# Fitting an antibody Fv to an Asp23/Gls24 family protein

This site posed a problem of mixed chemistry. A binder had to cover small apolar side chains and a phenylalanine, satisfy exposed backbone groups, and accommodate both a glutamate and several arginines. The target was an Asp23/Gls24 family envelope stress response protein from Streptomyces, and the binder was an antibody Fv. Nothing here was measured; every structure and every effect on binding was predicted.

Target sequence: MIADTRRDRVAGAAAEAAQGVPGVAFLRPGVADLLRNRITERTPRRASLTANRTPGVRVGRDEGDGWHIDIRLVLRRGHRALDVTRAVRAAVVAVLPEEPVASLRITVTGIV

Starting design: VH: QVQLQESGPGLVKPSETLSLTCTVSGFSIIHRAIHWVRQAPGKGLEWLGVIKPDGYAAYNTPFTSRLTISVDTSKNQFSLKLSSVTAADTAVYYCARFSYADPHHWGQGTLVTVSS VL: EIVLTQSPDFQSVTPKEKVTITCRASQSVGLALHWYQQKPDQSPKLLIKHADTLDSGIPSRFSGSGSGTDFTLTINSLEAEDAATYYCQQTYEPETTFGQGTKLEIK

Predicted complex (target, then binder):
């Protein structure tokens, strides 16, 4: 469907932007990606995030006009989490100038 | 157009260090991880490790003591060094890019033979 | 480590037959599963990305399906040039892994 293609493009762009930020070791999906798909069937549409082709990034859309993006990353040792997450946020927004971002959650799931 | 090209000596003596270079072209800026994969004659594909342009590297567990992957961003080059080689390290060595959105890209591969 | 196990290891097939190759992951990889074709003395060639999406220029007789742990590559009407070794790959984790390979030969 057209909506699936646009969601995949947004997820891919967000993943590429996040991976380009110094201090991000890699994106790593967790068990929560699988559990949230099952939980999403029972929750409001706003919380309906779907795992797709881009591990570590989930993207959803609700009644609003903006995207909800969830990024899970592993931090490289020697970098401060606040600095890295701030930079990831800026990079993701910059790569999506024509796609409103309603929310962007960044979770540091590990340090290497 | 993205191209990856492996280079290095085709023959390495046992106990020495195998050194390879992967040169990337077709990008103005290298922002993506480069993987090294090898294939012994008649065998399957074996992942060796990955490196990002910022220098972060991760290695397949059996190789952590012998393998170093590095990057020189000024030359658009990634390097692989495998120490203490034996005949079991004879293989075609590939560098590759596995992208989220773009097609996967493989180099042509380079055969390295470990022989006295 | 996510282990990918292909089946069968080897299959000798007649042209025009339907061929099915399976790949089973030791844990869920979502849709981050890809299929490659490799002919002798060549680099692996991407056939199917993200479980079910044909790469550009790949004939429509190739198809992929599955998600999670169980994946299938299908060749609906085998051609002589399809004699090759086929590999699955997961990119769910940065520590990518490959199946052991499935060799197809033409009778």
């Amino acid at each position: 469907m057209i909506a699936d293609t646009r969601r995949d493009r947004v997820a891919g762009a967000a993943a590429e932007a996040a991976q380009g930020v110094p201090g991000v070791a890699f994106l790593r999906p967790g068990v929560a990606d699988l559990l949230r798909n099952r939980i999403t069937e029972r929750t409001p549409r706003r919380a309906s995030l779907t795992a797709n082709r881009t591990p570590g990034v989930r993207v959803g859309r609700d009644e609003g006009d903006g995207w909800h993006i969830d990024i899970r990353l592993v931090l490289r040792r020697g970098h401060r989490a606040l600095d890295v997450t701030r930079a990831v946020r800026a990079a993701v927004v910059a790569v999506l100038p024509e796609e409103p971002v309603a929310s962007l959650r960044i979770t540091v799931t590990g340090i290497v | 157009q993205v191209q990856l090209q492996e280079s290095g000596p085709g023959l390495v003596k046992p106990s020495e260090t195998l050194s390879l270079t992967c040169t990337v072209s077709g990008f103005s800026i290298i922002h993506r991880a480069i993987h090294w994969v090898r294939q012994a004659p008649g065998k399957g594909l074996e992942w060796l490790g990955v490196i990002k342009p910022d220098g972060y590297a991760a290695y397949n567990t059996p190789f952590t003591s012998r393998l170093t992957i590095s990057v020189d961003t000024s030359k658009n080059q990634f390097s692989l060094k495998l120490s203490s080689v034996t005949a079991a390290d004879t293989a075609v060595y590939y560098c590759a890019r596995f992208s989220y959105a773009d097609p996967h890209h493989w180099g042509q591969g380079t055969l390295v033979t470990v022989s006295s | 480590e996510i282990v990918l196990t292909q089946s069968p290891d080897f299959q000798s097939v007649t042209p025009k037959e339907k061929v099915t190759i399976t790949c089973r992951a030791s844990q869920s990889v979502g849709l981050a599963l890809h299929w490659y074709q490799q002919k002798p003395d060549q680099s692996p060639k991407l056939l199917i990305k993200h479980a079910d999406t044909l790469d550009s220029g790949i004939p429509s007789r190739f198809s992929g399906s599955g998600s999670g742990t169980d994946f299938t590559l299908t060749i609906n009407s085998l051609e002589a040039e399809d004699a090759a070794t086929y590999y699955c790959q997961q990119t769910y984790e940065p520590e990518t892994t490959f199946g052991q390979g499935t060799k197809l030969e033409i009778k």

Numbering is sequential along each chain and follows no antibody scheme. In the starting model, VH faced the target's helix around Glu16 and Gln19 and the strands bearing Ala25, Phe26 and Arg76. VL met target Phe26, Arg28, Pro29 and the loop from Asn52 to Pro55.

## VH Arg32→Lys, VH Tyr56→Phe and VL Asp55→Met

With VH Arg32→Lys, VH Tyr56→Phe and VL Asp55→Met, predicted affinity for the target improved over the start. VH Phe56 packed against target Ala25, Phe26, Arg76 and Val112 just as the tyrosine had, so those contacts needed no hydroxyl. VH Lys32 only grazed target Glu16, where the arginine had made a salt bridge, and neither residue at VL position 55 held a steady contact. Hydrogen bonds from VH Lys52 to the target Ala25 backbone and from VH Ser99 to target Glu16 also disappeared.

These contacts did not explain the gain, and no single mutation could be credited. All three were carried forward as the running best.

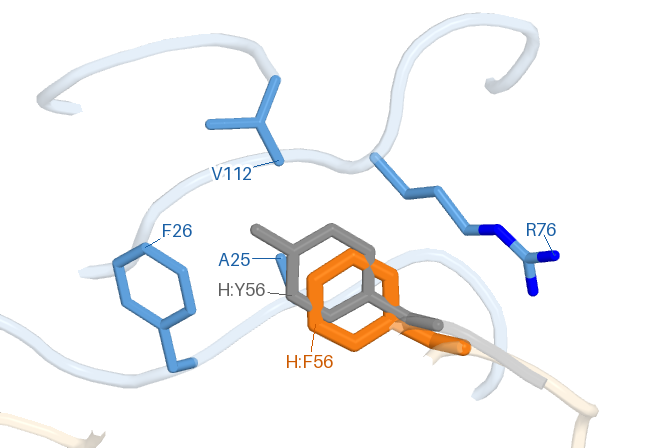
VH Tyr56→Phe, with the old side chain in gray, the new one in orange, and target Ala25, Phe26, Arg76 and Val112 in blue. In every panel, a dashed line is a polar contact in that particular model; the text follows the consensus of the predictions, so the two can differ.

## VH Ile34→Trp

Given VH Ile34→Trp, the mutant was expected to surpass the running best in binding the target. Neither side chain made steady contact, but CDR-H3 engaged differently. VH Tyr100 gained a hydrogen bond to the target Leu27 backbone and stopped packing against target Glu16, which now bonded to the VH Ala101 backbone.

The larger ring may have repositioned that loop from within the Fv. There were apparent costs: VH Asp102 approached the like charge of target Glu16, and VL Glu95 lost its salt bridge to target Arg28. The tryptophan was kept.

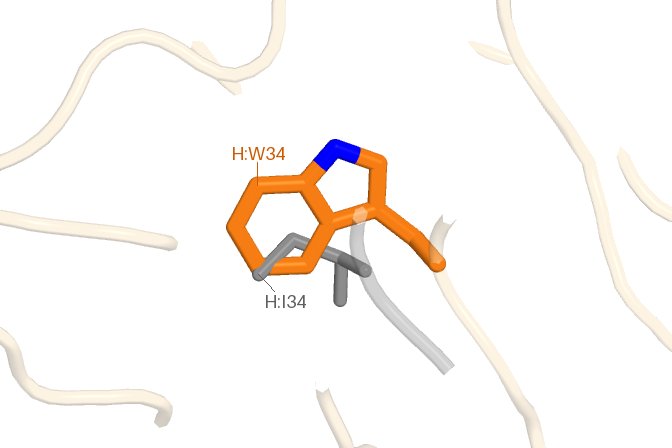
VH Ile34→Trp, with no target residue near enough to be drawn.

## VH Pro53→Gln

The thing to know about VH Pro53→Gln was that it weakened the predicted interaction. The proline had only brushed target Arg76, and glutamine found no steady partner. Next door, VH Lys52 stopped packing against target Gln19. Proline restricts the backbone, so it probably helped hold CDR-H2 in shape, and it stayed.

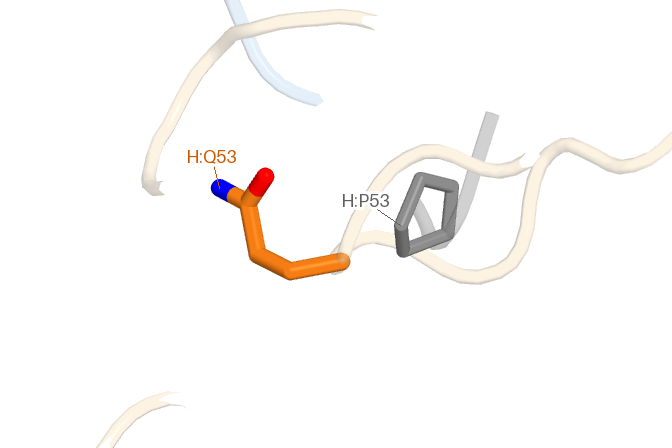
VH Pro53→Gln, with no target residue within drawing distance.

## VH Asp54→Ser

After VH Asp54→Ser, computed affinity worsened sharply. In the running best, the aspartate's backbone hydrogen-bonded to target Arg76; the mutant could not be placed reliably on the target. Serine offers the same backbone groups, so that bond alone was a poor explanation. The carboxylate may have stabilized the loop or complemented the nearby positive charge.

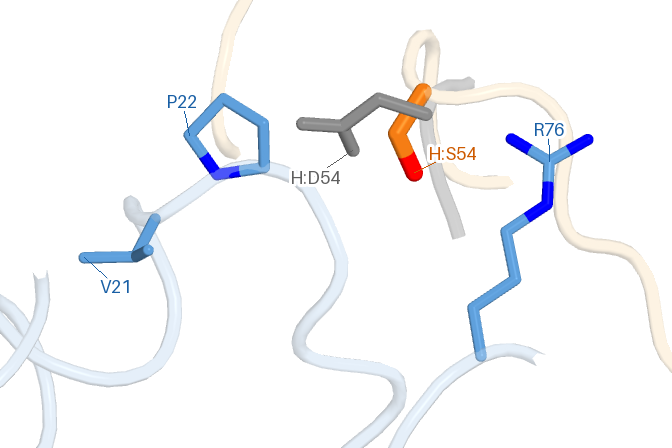
VH Asp54→Ser, overlaid on the earlier design's pose beside target Val21, Pro22 and Arg76.

## VH Lys52→Gln

Given VH Lys52→Gln, the mutant was expected to fall far short of the running best in binding. Lysine had lain against target Gln19 and hydrogen-bonded to the backbone of target Gln19 and Val24. With glutamine, no dependable binding mode emerged. A lysine ammonium group can serve several carbonyls at once, which a shorter, neutral amide presumably could not match.

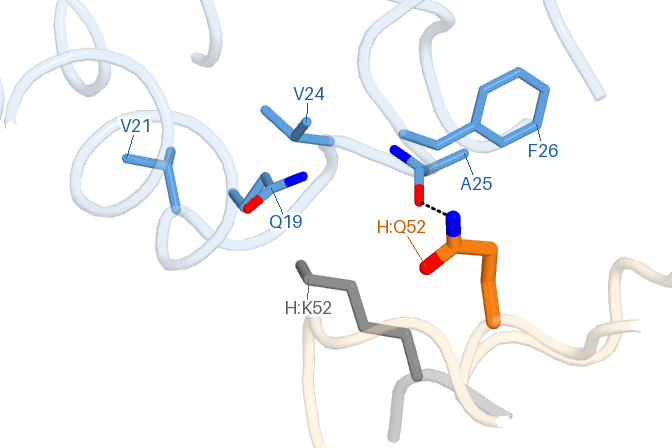
VH Lys52→Gln near target Gln19, Val21, Val24, Ala25 and Phe26.

## VH His31→Tyr, VH Pro53→Gly and VL Tyr92→Leu

Together, VH His31→Tyr, VH Pro53→Gly and VL Tyr92→Leu greatly weakened the modelled interaction. VH His31 had covered target Gly20 and Pro22, whereas tyrosine kept only Gly20. VH Gly53 lost the proline's glancing contact with target Arg76, while VL Leu92 retained the packing against target Pro29, Leu34 and Pro55.

Elsewhere, VH Phe56 traded target Phe26 for Arg76, and VH Tyr100 lost its bond to the target Leu27 backbone. A salt bridge gained between VH Asp54 and target Arg76 did not compensate. A looser CDR-H2 was plausible, but the three effects could not be separated.

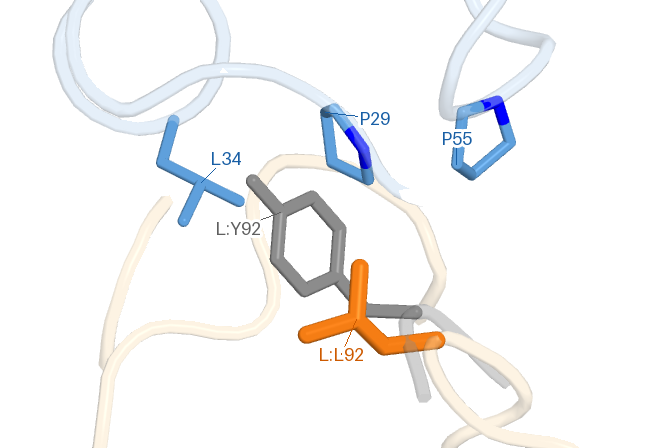
VL Tyr92→Leu beside target Pro29, Leu34 and Pro55.

## VL Glu93→Gln

With VL Glu93→Gln, predicted affinity dropped steeply. The glutamate had made only marginal contact with target Arg28, and glutamine made no steady contact at all. So small a change hardly explained the size of the loss. Since the two side chains have similar shapes, longer-range attraction to the arginine was a reasonable suspect.

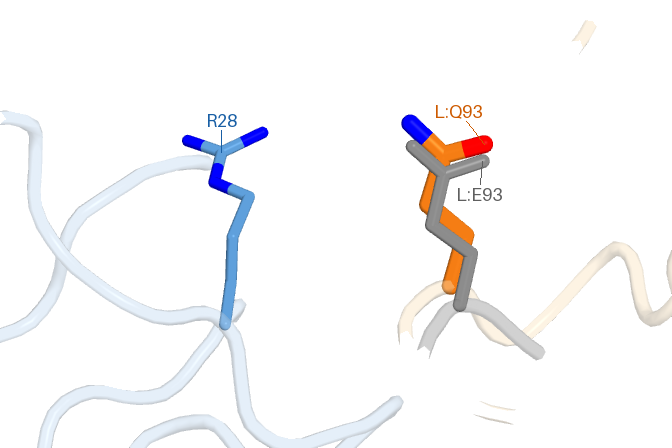
VL Glu93→Gln with target Arg28.

## VH Gly55→Tyr, VL Val29→Glu and VL Ala32→Tyr

Given VH Gly55→Tyr, VL Val29→Glu and VL Ala32→Tyr, the mutant was expected to bind far less well than the running best. VH Gly55 had skimmed target Val24 and Arg76, VL Ala32 had rested on target Pro55, and VL Val29 had lacked a steady partner. The mutant's placement was too uncertain to read contacts from. Either tyrosine might have crowded the interface, or the glutamate might have disturbed CDR-L1.

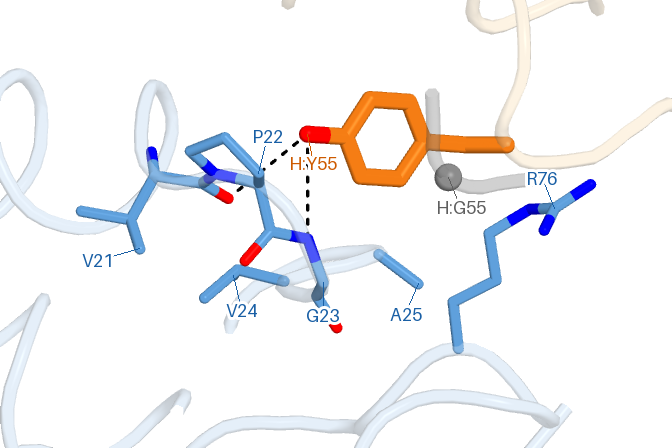
VH Gly55→Tyr near target Val21 through Ala25 and Arg76.

## VH Gly55→Ala

The point about VH Gly55→Ala was that it strengthened the predicted interaction. Where glycine had only skimmed target Val24 and Arg76, alanine packed against target Ala25. One methyl group probably filled a small apolar gap, and it may also have stiffened the loop. This mutant became the running best.

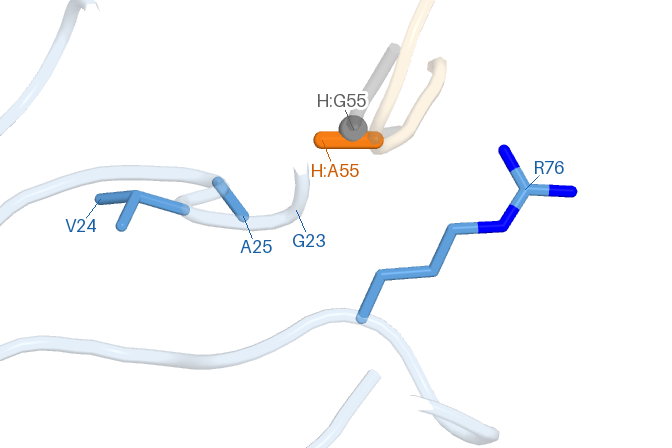
VH Gly55→Ala beside target Gly23, Val24, Ala25 and Arg76.

## VL Pro94→Ile

After VL Pro94→Ile, computed affinity worsened. Both residues lay against target Phe26, while target Glu16 exchanged its packing with VH Ala101 for packing with VH Tyr100. The local contacts gave no clear cause, although proline's compact ring may have suited the phenylalanine or the shape of CDR-L3 better.

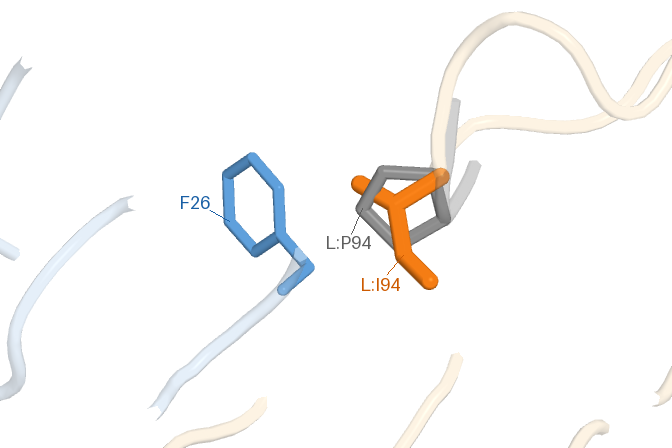
VL Pro94→Ile next to target Phe26.

## VH Tyr100→Ser

Given VH Tyr100→Ser, binding was expected to fall far below that of the running best. The tyrosine had packed against target Ala15, Gln19 and Leu27, bonded to the Leu27 backbone, and used its own backbone to bond to target Glu16. The serine mutant had no trustworthy pose. Serine retains a hydroxyl, but it probably lacked the reach and surface to span the target's helix and strand.

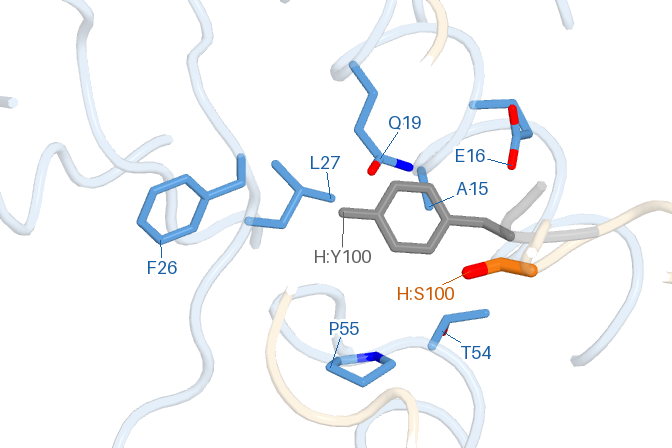
VH Tyr100→Ser among target Ala15, Glu16, Gln19, Phe26, Leu27, Thr54 and Pro55.

## VL Tyr92→Arg

The thing to know about VL Tyr92→Arg was that it weakened the modelled interaction. Tyrosine had covered target Pro29 and Pro55; arginine kept Pro29 but reached Leu34 in place of Pro55. VH Lys52 also lost a hydrogen bond to the target Val21 backbone. Aromatic faces pack well against prolines, and a flexible, charged chain was likely a poorer match.

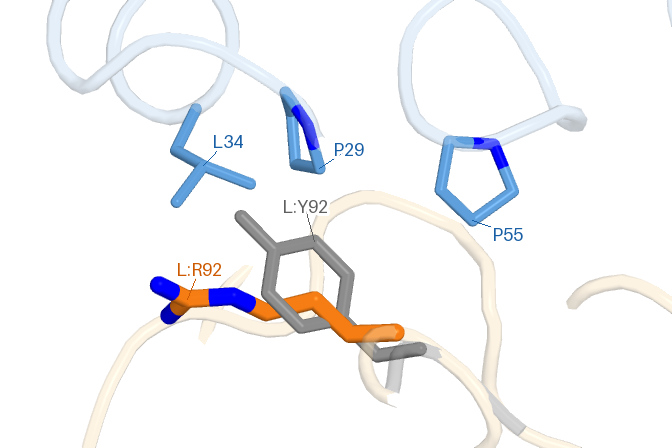
VL Tyr92→Arg with target Pro29, Leu34 and Pro55.

## VH Asp54→Tyr

With VH Asp54→Tyr, predicted affinity worsened greatly. By this stage the aspartate only lightly touched target Val21, Pro22, Gly23 and Arg76, yet the mutant could not be positioned with confidence. Bulk alone was an unlikely cause, since serine had also fared badly. Losing aspartate's charge or its influence on the loop would fit both results.

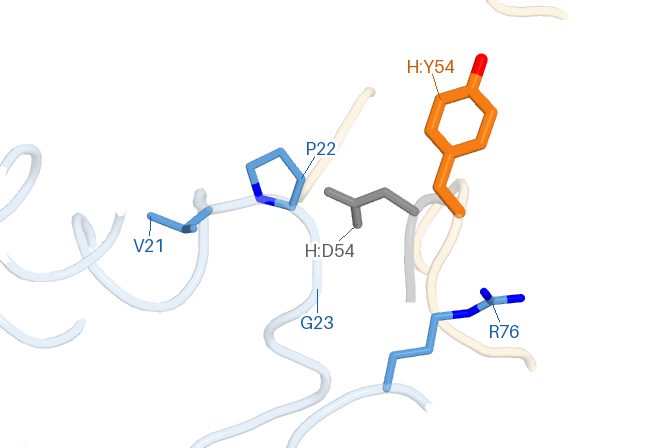
VH Asp54→Tyr beside target Val21, Pro22, Gly23 and Arg76.

## VH Asp54→Ser alongside VH Ala55

Given VH Asp54→Ser, now next to VH Ala55, the mutant was again expected to bind far more weakly than the running best. The aspartate's light contacts with target Val21 through Gly23 and Arg76 gave way to an uncertain pose. The neighbouring alanine had apparently not made the carboxylate dispensable.

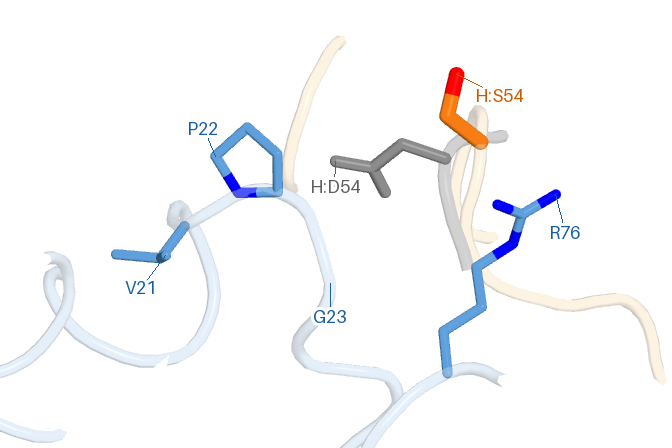
VH Asp54→Ser with target Val21, Pro22, Gly23 and Arg76.

## VH Ser99→Arg

The point about VH Ser99→Arg was that it severely weakened the predicted interaction. Serine had just grazed target Glu16, so a salt bridge might have seemed within reach, but the mutant yielded no reliable complex. Arginine may have been too large, disturbing the adjacent VH Tyr100 and Ala101.

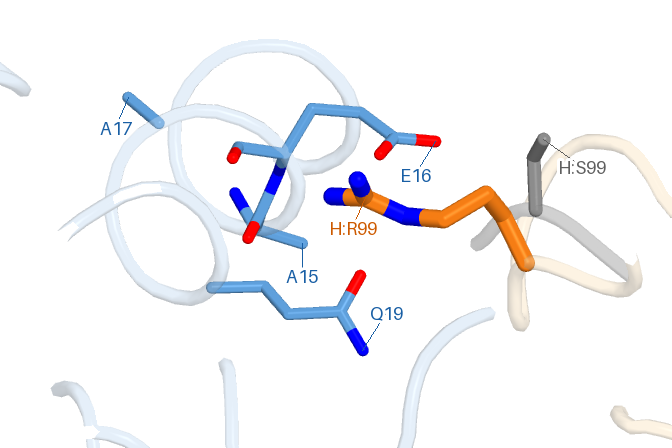
VH Ser99→Arg, overlaid on the earlier design's pose near target Ala15, Glu16, Ala17 and Gln19.

## The final design and what the target wants

The overall best carried VH Arg32→Lys, Ile34→Trp, Gly55→Ala and Tyr56→Phe, with VL Asp55→Met. It was predicted to bind far better than the start, and its interface was modelled with confidence.

Final design: VH: QVQLQESGPGLVKPSETLSLTCTVSGFSIIHKAWHWVRQAPGKGLEWLGVIKPDAFAAYNTPFTSRLTISVDTSKNQFSLKLSSVTAADTAVYYCARFSYADPHHWGQGTLVTVSS VL: EIVLTQSPDFQSVTPKEKVTITCRASQSVGLALHWYQQKPDQSPKLLIKHADTLMSGIPSRFSGSGSGTDFTLTINSLEAEDAATYYCQQTYEPETTFGQGTKLEIK

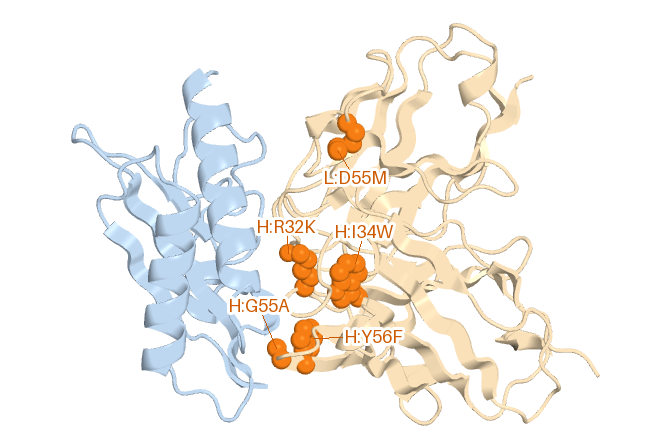
The final complex, with the target in pale blue, the binder in pale orange, and side chains that differ from the start as orange spheres.

In CDR-H2, the predictions favored VH Lys52 to bond to the backbone of target Gln19, Val21 and Val24, followed by VH Pro53 and Asp54 despite their sparse contacts. They favored a small apolar side chain at VH 55 over target Ala25, beside an aromatic ring at VH 56 over target Ala25 and Phe26. In CDR-H3 they favored a small serine at VH 99 and a tyrosine at VH 100 spanning helix and strand, perhaps supported by VH Trp34. Target Glu16 was held by a salt bridge from VH Arg97 and by the VH Ala101 backbone, although neither position was varied.

In VL, the predictions favored Tyr92 against the target's prolines, an acidic residue at 93 near target Arg28, and Pro94 on target Phe26. VL Leu31, His50, Asp52 and Thr53 surrounded target Arg53 but went untested. The changes to avoid were removing the charges at VH 52, VH 54 or VL 93, replacing the prolines at VH 53 or VL 94, shrinking VH Tyr100, and putting arginine at VH 99 or VL 92.